# Design review of an antibody Fv against a bacterial acylphosphatase

The starting design was an antibody Fv of 225 residues, modelled against a largely helical face of a bacterial acylphosphatase. Every structure and every effect on binding described here was computed rather than measured.

Target sequence: MITRFRLHIQGKVQGVFYRKSAQIHALSLNLKGWVRNLPDGSVEAEIEGDPEACQAMIQWCRQGPPMAQIRDVAVEEIPVCGDTQFIVRK

Starting design: VH: EVQLQQSGPELVKPGASVKISCKASGYTFTDHKINWMKQSPEKSLEWIGEINTGSGSTTDNQKFKAKATLTVDKSSSTAYMQLKSLTSEDSAVYYCARHAGFYWGQGTSVTVSS VL: DIVLTQSPASLAVSLGQRATISCRASESVSLGGVNLVQWYQQKPGQPPKVLIYAGSFLRSGVPARFSGSGSGTDFSLNIHPVEEDDIAMYFCQQIIKKPTTFGGGTKLEIK

Folding the sequences together gives this model.
């Protein structure tokens, strides 16, 4: 069974290696999807894969890399779309 | 429920070969790589290699490249590891595990005795 | 290959006290701010069980008395308070480079 989630990550999350760190961790969990910066200073991601791996990734996102300061992580389950990679998106 | 069910214990003679099976259930087999580990009584866990269950491609620990061959059968959702030219050094418990290490098979004991 | 050195090899701790297990890597196992280290518990006759992933994150269902810390080359597993159910072998694993490697293990006993 595969699940997919959209994440909206708010706080001091741009310019702190968040997207690269997220990509590294997602790949270590065999997750697919993407991560990007939004114009309002937040980060958005979609993660797809095993339900337990998705939950592990969500917990990591609430902490982020060392320099990040996370105010909130909003999580929404969304339909699977069959991504084959985890990429940093513009 | 994700499960990896391994084949039963093997008692074999030196020089023989053994093929250990790892049957997956509770998920789509081709969505996850399978890793294999060796645990001998005198040594820590050692990674043997992994197999991409969709493509059949392997990444092998060079130490085990001549010893172990990893394969899959997609139709039965089963990964296999064949160990050849067995010696007493190969006596160990062998595990399959799904990538990220969250799901392990129960282990297969291989005992090589003369 | 990255060598992981665990210490101590054996540890005896009174019930309710703190156990600390160290894992030192021969080179950094952190990449991009992510600690690519897992901790396992293994009881006799059972496969290893992941306790901690990414150096410090508790796997769902693992009691909060387990914790992980560290970065770079130095990592620790902490158990506080130690309970009878914690008698087991404990292993660290790096997943930054293949071949992925494991520490030599630490046997935890109750004294």
């Amino acid at each position: 069974m595969i699940t997919r989630f959209r994440l909206h990550i708010q706080g001091k999350v741009q310019g702190v290696f968040y997207r690269k760190s997220a990509q590294i961790h997602a790949l270590s969990l065999n997750l697919k999807g993407w991560v990007r910066n939004l114009p309002d200073g937040s980060v958005e991601a979609e993660i797809e894969g095993d339900p337990e791996a998705c939950q592990a990734m969500i917990q990591w996102c609430r902490q982020g890399p060392p320099m990040a300061q996370i105010r909130d992580v909003a999580v929404e389950e969304i339909p699977v779309c069959g991504d084959t990679q985890f990429i940093v998106r513009k | 429920e994700v499960q990896l069910q391994q084949s039963g214990p093997e008692l074999v003679k030196p020089g023989a070969s053994v093929k250990i099976s790892c049957k997956a259930s509770g998920y789509t087999f081709t969505d996850h790589k399978i890793n294999w580990m060796k645990q001998s009584p005198e040594k820590s866990l050692e990674w043997i290699g992994e197999i991409n269950t969709g493509s059949g491609s392997t990444t092998d620990n060079q130490k085990f490249k001549a010893k172990a061959t990893l394969t899959v059968d997609k139709s039965s959702s089963t990964a296999y590891m064949q160990l050849k030219s067995l010696t007493s050094e190969d006596s160990a418990v062998y595990y399959c595990a799904r990538h990220a290490g969250f799901y392990w098979g129960q282990g297969t004991s291989v005992t090589v005795s003369s | 290959d990255i060598v992981l050195t665990q210490s101590p090899a054996s540890l005896a701790v009174s019930l309710g006290q703190r156990a600390t297990i160290s894992c030192r890597a021969s080179e950094s196992v952190s990449l991009g701010g992510v600690n690519l280290v897992q901790w396992y518990q293994q009881k006799p006759g059972q496969p290893p069980k992941v306790l901690i992933y990414a150096g410090s994150f508790l796997r769902s269902g693992v009691p909060a008395r387990f914790s992980g810390s560290g970065s770079g080359t130095d990592f620790s597993l902490n158990i506080h308070p130690v309970e009878e159910d914690d008698i087991a072998m404990y292993f660290c694993q790096q997943i930054i480079k293949k071949p992925t490697t494991f520490g030599g293990g630490t046997k935890l006993e109750i004294k």

Numbering is sequential along each chain, without an antibody numbering scheme. Binder residues carry the prefix VH or VL, and all others belong to the target.

VL lay across the helices. In CDR-L1, VL L31, VL V34 and VL L36 gathered around target I24, with VL V34 also touching S21 and H25, while the backbone of VL G32 hydrogen-bonded to S21. The framework residue VL Y53 rested on H25 and A56 and hydrogen-bonded to the A56 backbone. In CDR-L2, VL F57 covered Q59, W60 and Q63, and VL R59 formed a salt bridge with E52.

VH met a more polar patch. In CDR-H1, VH H32 and the backbone of VH D31 hydrogen-bonded to target N30, and VH D31 also touched I2. In CDR-H3, VH R98 paired with D50, VH H99 lay against N30, VH F102 leaned on E52, and VH Y103 hydrogen-bonded to that same glutamate.

Each candidate was made from, and compared with, the parent sequence, meaning the best design up to that point.

1. With VH A100P and VL G32A, predicted affinity rose. In CDR-H3, alanine had only grazed target S28 and L29, whereas proline settled against L29. The new alanine in CDR-L1 kept the backbone hydrogen bond to S21. Both substitutions restrict backbone motion and may have steadied their loops, though neither was tested alone. Both were carried forward.

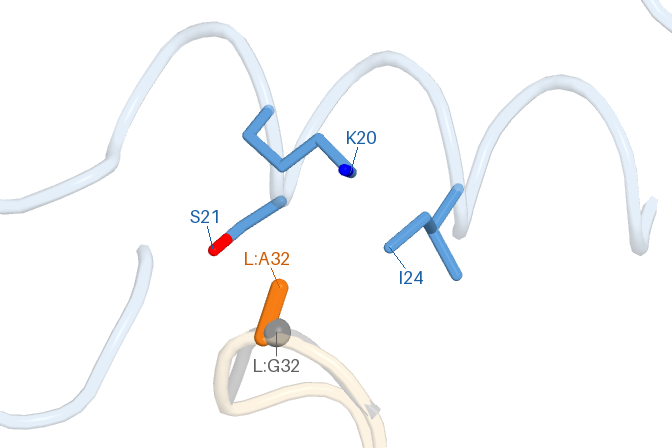
VL G32A is shown with the old side chain in gray, the new one in orange, and target K20, S21 and I24 in blue. The close-ups each come from a single predicted structure, whose polar contacts are dashed; a bond that most other predictions lack is treated as absent in the text.

2. VH P100K made a far poorer predicted binder. Lysine still lay against target L29, but VH H32 lost its hydrogen bond to N30. A long, charged side chain probably suited this leucine surface less well than the compact proline, which stayed in the parent sequence.

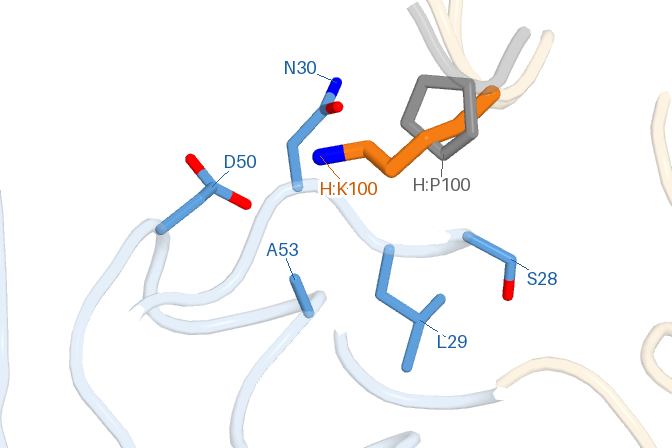
VH P100K is shown with target S28, L29, N30, D50 and A53.

3. Pairing VL L31W with VL F57T sent predicted affinity sharply down. The leucine had touched target I24, and the phenylalanine had spanned Q59, W60 and Q63. The candidate could not be placed reliably on the target, so its new contacts were unknown. Crowding by tryptophan and loss of the phenyl ring were both plausible causes.

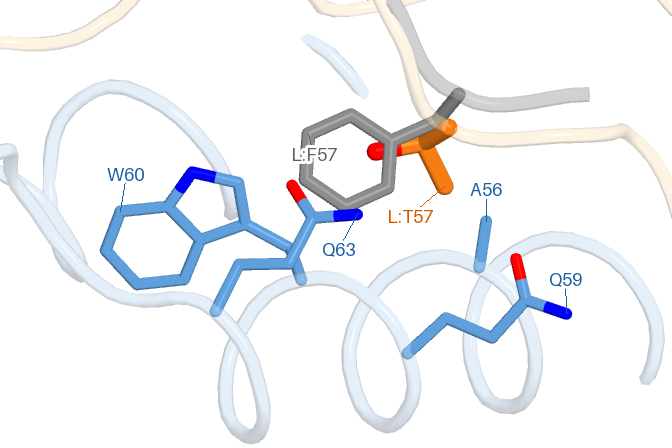
VL F57T appears beside target A56, Q59, W60 and Q63.

4. VL V34M and VL F57Y together gave a much poorer predicted binder. Again, no dependable binding geometry emerged. Methionine may have been too long for the valine's place among target S21, I24 and H25, or the tyrosine hydroxyl may have disturbed the fit near Q59, W60 and Q63.

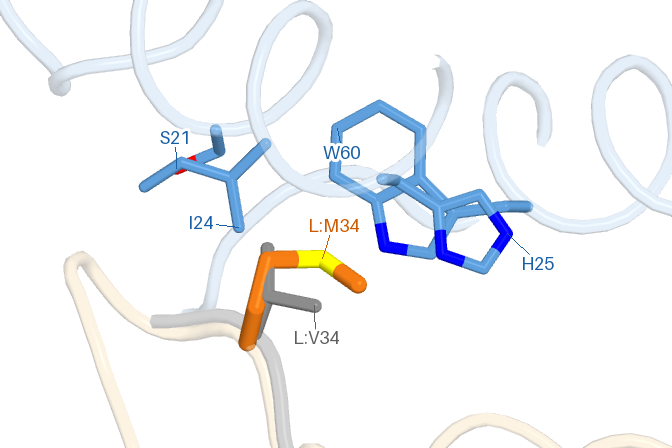
VL V34M is drawn with target S21, I24, H25 and W60.

5. For VH Y103R with VL L36I, predicted affinity fell steeply. Arginine replaced the hydrogen bond to target E52 with a salt bridge, and VH F102 gained contact with L29. Isoleucine, however, only brushed I24 and S28, where leucine had sat firmly on I24. Branching nearer the backbone may have cost it reach, although removal of the tyrosine could also have mattered.

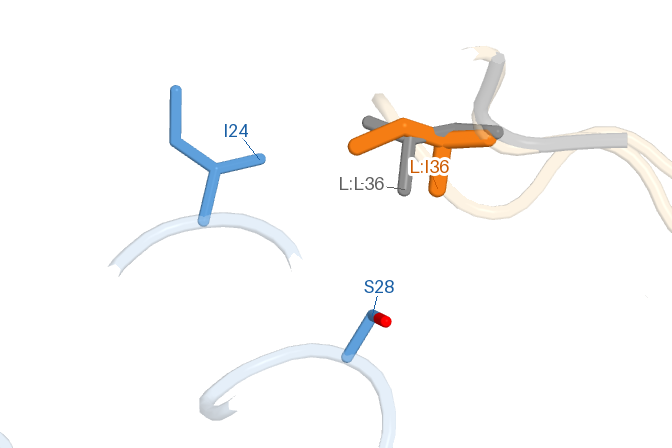
VL L36I is shown next to target I24 and S28.

6. The candidate carrying VH D31P and VL G33R was a poorer predicted binder. In CDR-L1, glycine had scarcely reached target P66, while arginine extended over F17, P65 and P66. Further contacts appeared at K20, S28 and D50. Yet proline made no lasting contact, and the CDR-H1 hydrogen bonds to N30 disappeared, including that from VH H32. The added surface apparently did not compensate for releasing N30.

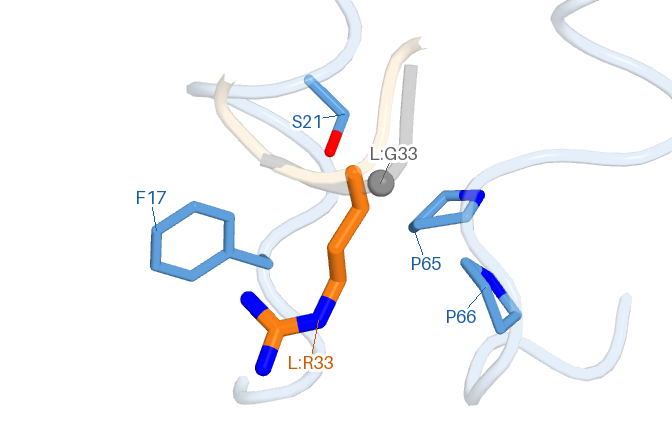
VL G33R appears with target F17, S21, P65 and P66.

7. VH H99F and VL I96V produced a better predicted binder. Phenylalanine kept the histidine's contact with target N30 and extended it to S28. In CDR-L3, neither isoleucine nor valine engaged the target steadily. The larger, less polar ring was therefore the likelier contributor, but the pairing left that unproven. Both mutations entered the parent sequence.

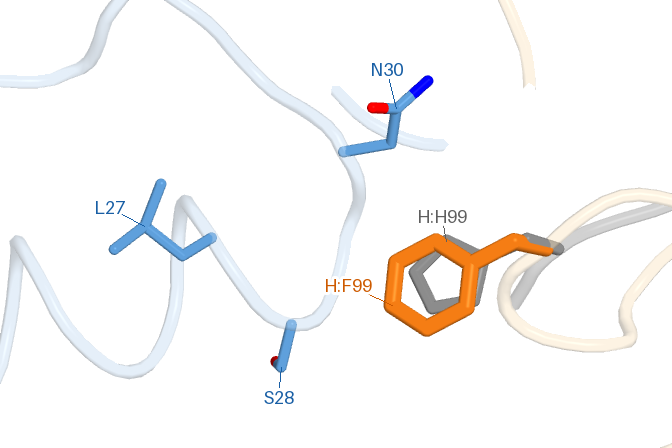
VH H99F is drawn beside target L27, S28 and N30.

8. With VH R98N and VL Y53M, predicted affinity fell. Asparagine gave up the salt bridge to target D50. Methionine still touched A56 but lost H25 and the hydrogen bond to the A56 backbone. VH Y103 switched its hydrogen bond from E52 to D50, and new contacts formed at I2 and A53. Leaving D50 without its positive partner may have contributed, as may losing the tyrosine.

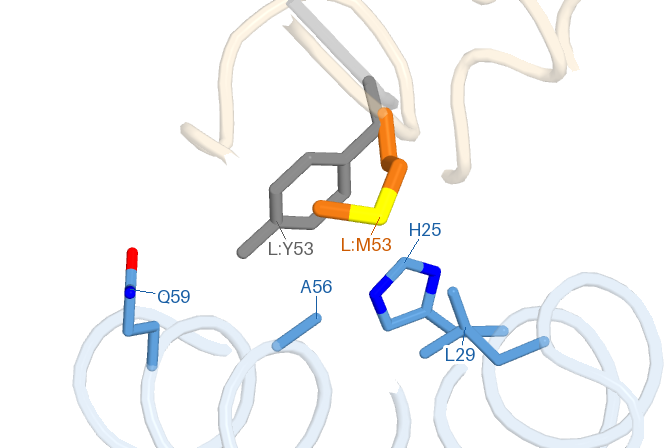
VL Y53M is shown with target H25, L29, A56 and Q59.

9. VH Y27R with VH R98S left predicted affinity about level. Serine lost the salt bridge to target D50, but the new CDR-H1 arginine formed its own, replacing a tyrosine that had only skimmed M1. VH Y103 again moved from E52 to D50, and VH F102 gained L29 and A53. This suggested that either loop could supply the charge facing D50. The parent sequence was retained.

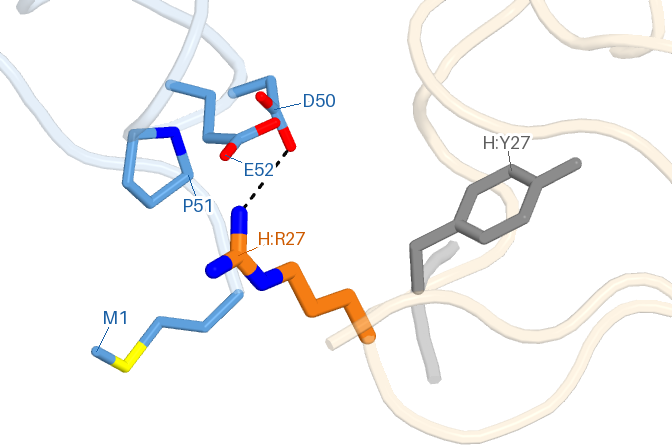
VH Y27R appears alongside target M1, D50, P51 and E52.

10. Combining VH R98V and VL L36H gave a far poorer predicted binder. The modelled complex was too uncertain for its contacts to be read. Valine removed the charge facing target D50 with no replacement, and histidine put a polar ring where leucine had met I24. Either change could have been responsible.

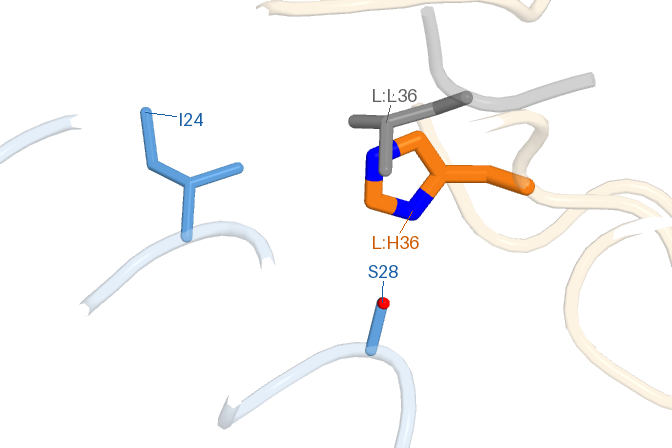
VL L36H is drawn with target I24 and S28.

11. VL V37L made little difference to predicted affinity. Neither side chain at this CDR-L1 position held a steady contact with the target. Nearby VL V34 picked up target W60 without evident benefit, and the mutation was not kept.

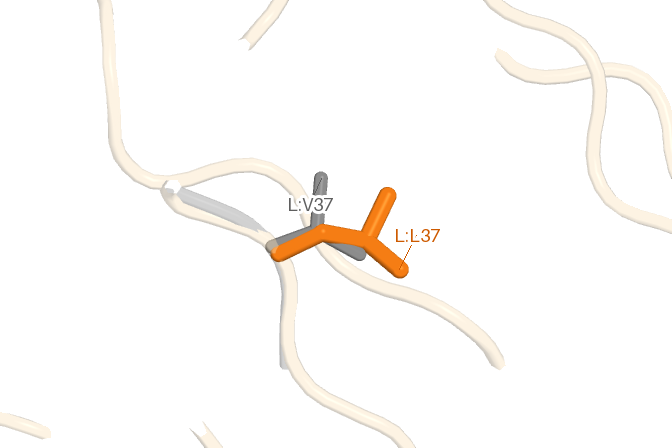
VL V37L is shown with no target residue near enough to draw.

12. VH G101L raised predicted affinity. Neither glycine nor leucine at this CDR-H3 position touched the target consistently, so the contacts did not explain the gain. Leucine may have limited the loop's flexibility or supported it from within the antibody. It was carried into the parent sequence.

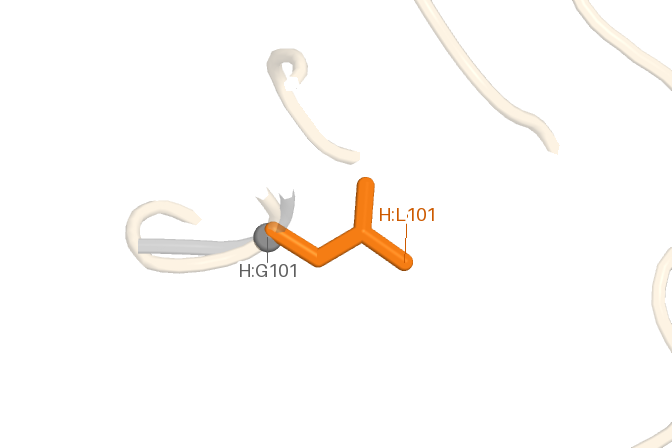
VH G101L is drawn without target residues, as none lay close enough.

13. After VH F99E and VL F57Y, predicted affinity dropped. Glutamate lost the ring's contacts with target S28 and N30, the CDR-H1 hydrogen bonds to N30 vanished, and VH F102 left E52, although contacts appeared at I2, L29 and D50. Tyrosine stayed on Q59 and W60 and hydrogen-bonded to Q63. Disruption around N30 seemed the likelier cause, but both candidates containing VL F57Y had fared badly, so it could not be cleared.

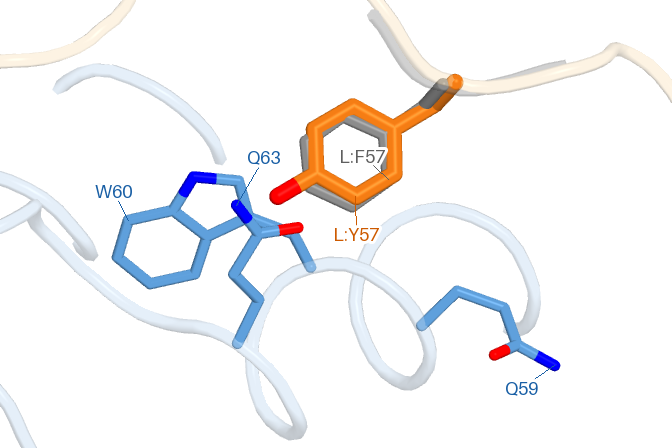
VL F57Y appears with target Q59, W60 and Q63.

14. VL V34Y alone yielded a much poorer predicted binder. Tyrosine kept target H25 and reached W60, but surrendered the valine's contacts with S21 and I24. The site appeared to need a small side chain seated close to the helix, a reading also consistent with the methionine in candidate 4.

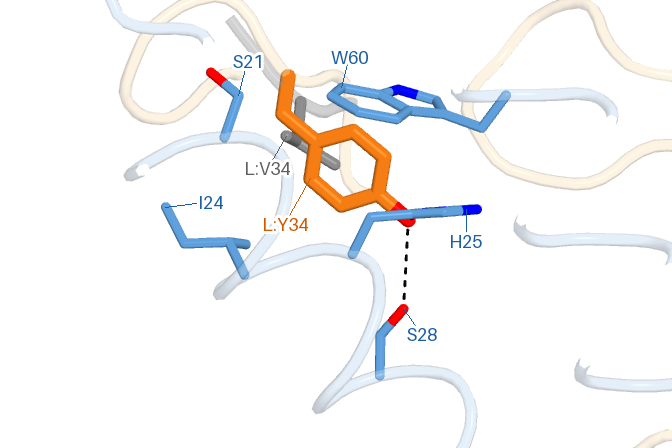
VL V34Y is shown among target S21, I24, H25, S28 and W60.

15. VH F102K caused a large fall in predicted affinity. Lysine stayed against target E52 and added a salt bridge, while VH Y103 lost its hydrogen bond there and VL Y53 gained one to Q59. Because E52 already had a partner in VL R59, another charge may have offered too little to repay losing the aromatic ring and partly burying a lysine.

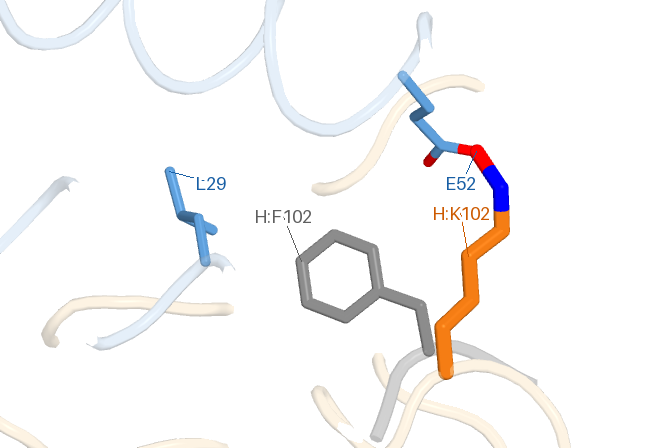
VH F102K is drawn beside target L29 and E52.

16. With VH F102Y and VL Y53L, predicted affinity was essentially unchanged. The new tyrosine kept target E52 and added A53. Leucine made only glancing contact with A56, giving up H25 and the backbone hydrogen bond. A gain may have offset a loss, or both mutations may have mattered little. Neither was adopted.

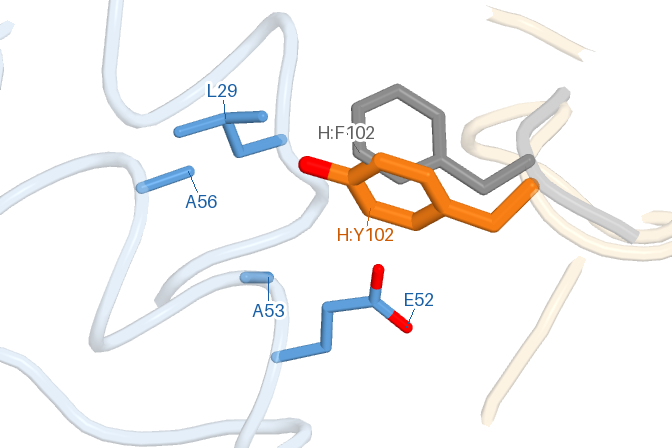
VH F102Y appears with target L29, E52, A53 and A56.

The best design overall was candidate 12, which carried VH H99F, VH A100P, VH G101L, VL G32A and VL I96V. It was a far better predicted binder than the starting design, and its interface was modelled with confidence.

Final design: VH: EVQLQQSGPELVKPGASVKISCKASGYTFTDHKINWMKQSPEKSLEWIGEINTGSGSTTDNQKFKAKATLTVDKSSSTAYMQLKSLTSEDSAVYYCARFPLFYWGQGTSVTVSS VL: DIVLTQSPASLAVSLGQRATISCRASESVSLAGVNLVQWYQQKPGQPPKVLIYAGSFLRSGVPARFSGSGSGTDFSLNIHPVEEDDIAMYFCQQIVKKPTTFGGGTKLEIK

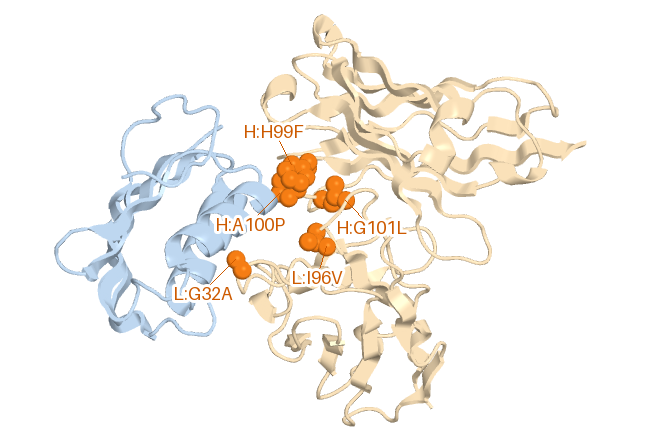
The whole final complex is shown with the target in pale blue, the binder in pale orange, and side chains that differ from the start as orange spheres.

On the VH side, the predictions favored nonpolar rings against target S28, L29 and N30, supplied by VH F99 and VH P100, with leucine in place of glycine at VH position 101. They also favored keeping the hydrogen bonds from VH D31 and VH H32 to N30, since every candidate seen to lose the latter was a poorer predicted binder. The acidic patch was best served by an arginine facing D50, whether VH R98 or VH R27, and by aromatic residues at VH positions 102 and 103 alongside VL R59 at E52.

On the VL side, the predictions favored closely fitting aliphatic side chains around target I24. The evidence was clearest for the small VL V34, because VL L31 and VL L36 were changed only in paired mutations. The same caution applied to keeping VL F57 over Q59, W60 and Q63, while VL Y53 proved replaceable in one pairing. The changes to avoid, on these predictions, were bulk at VL position 34, lysine at VH position 100 or 102, and new salt bridges or peripheral contacts gained at the expense of the fit around I24 and N30.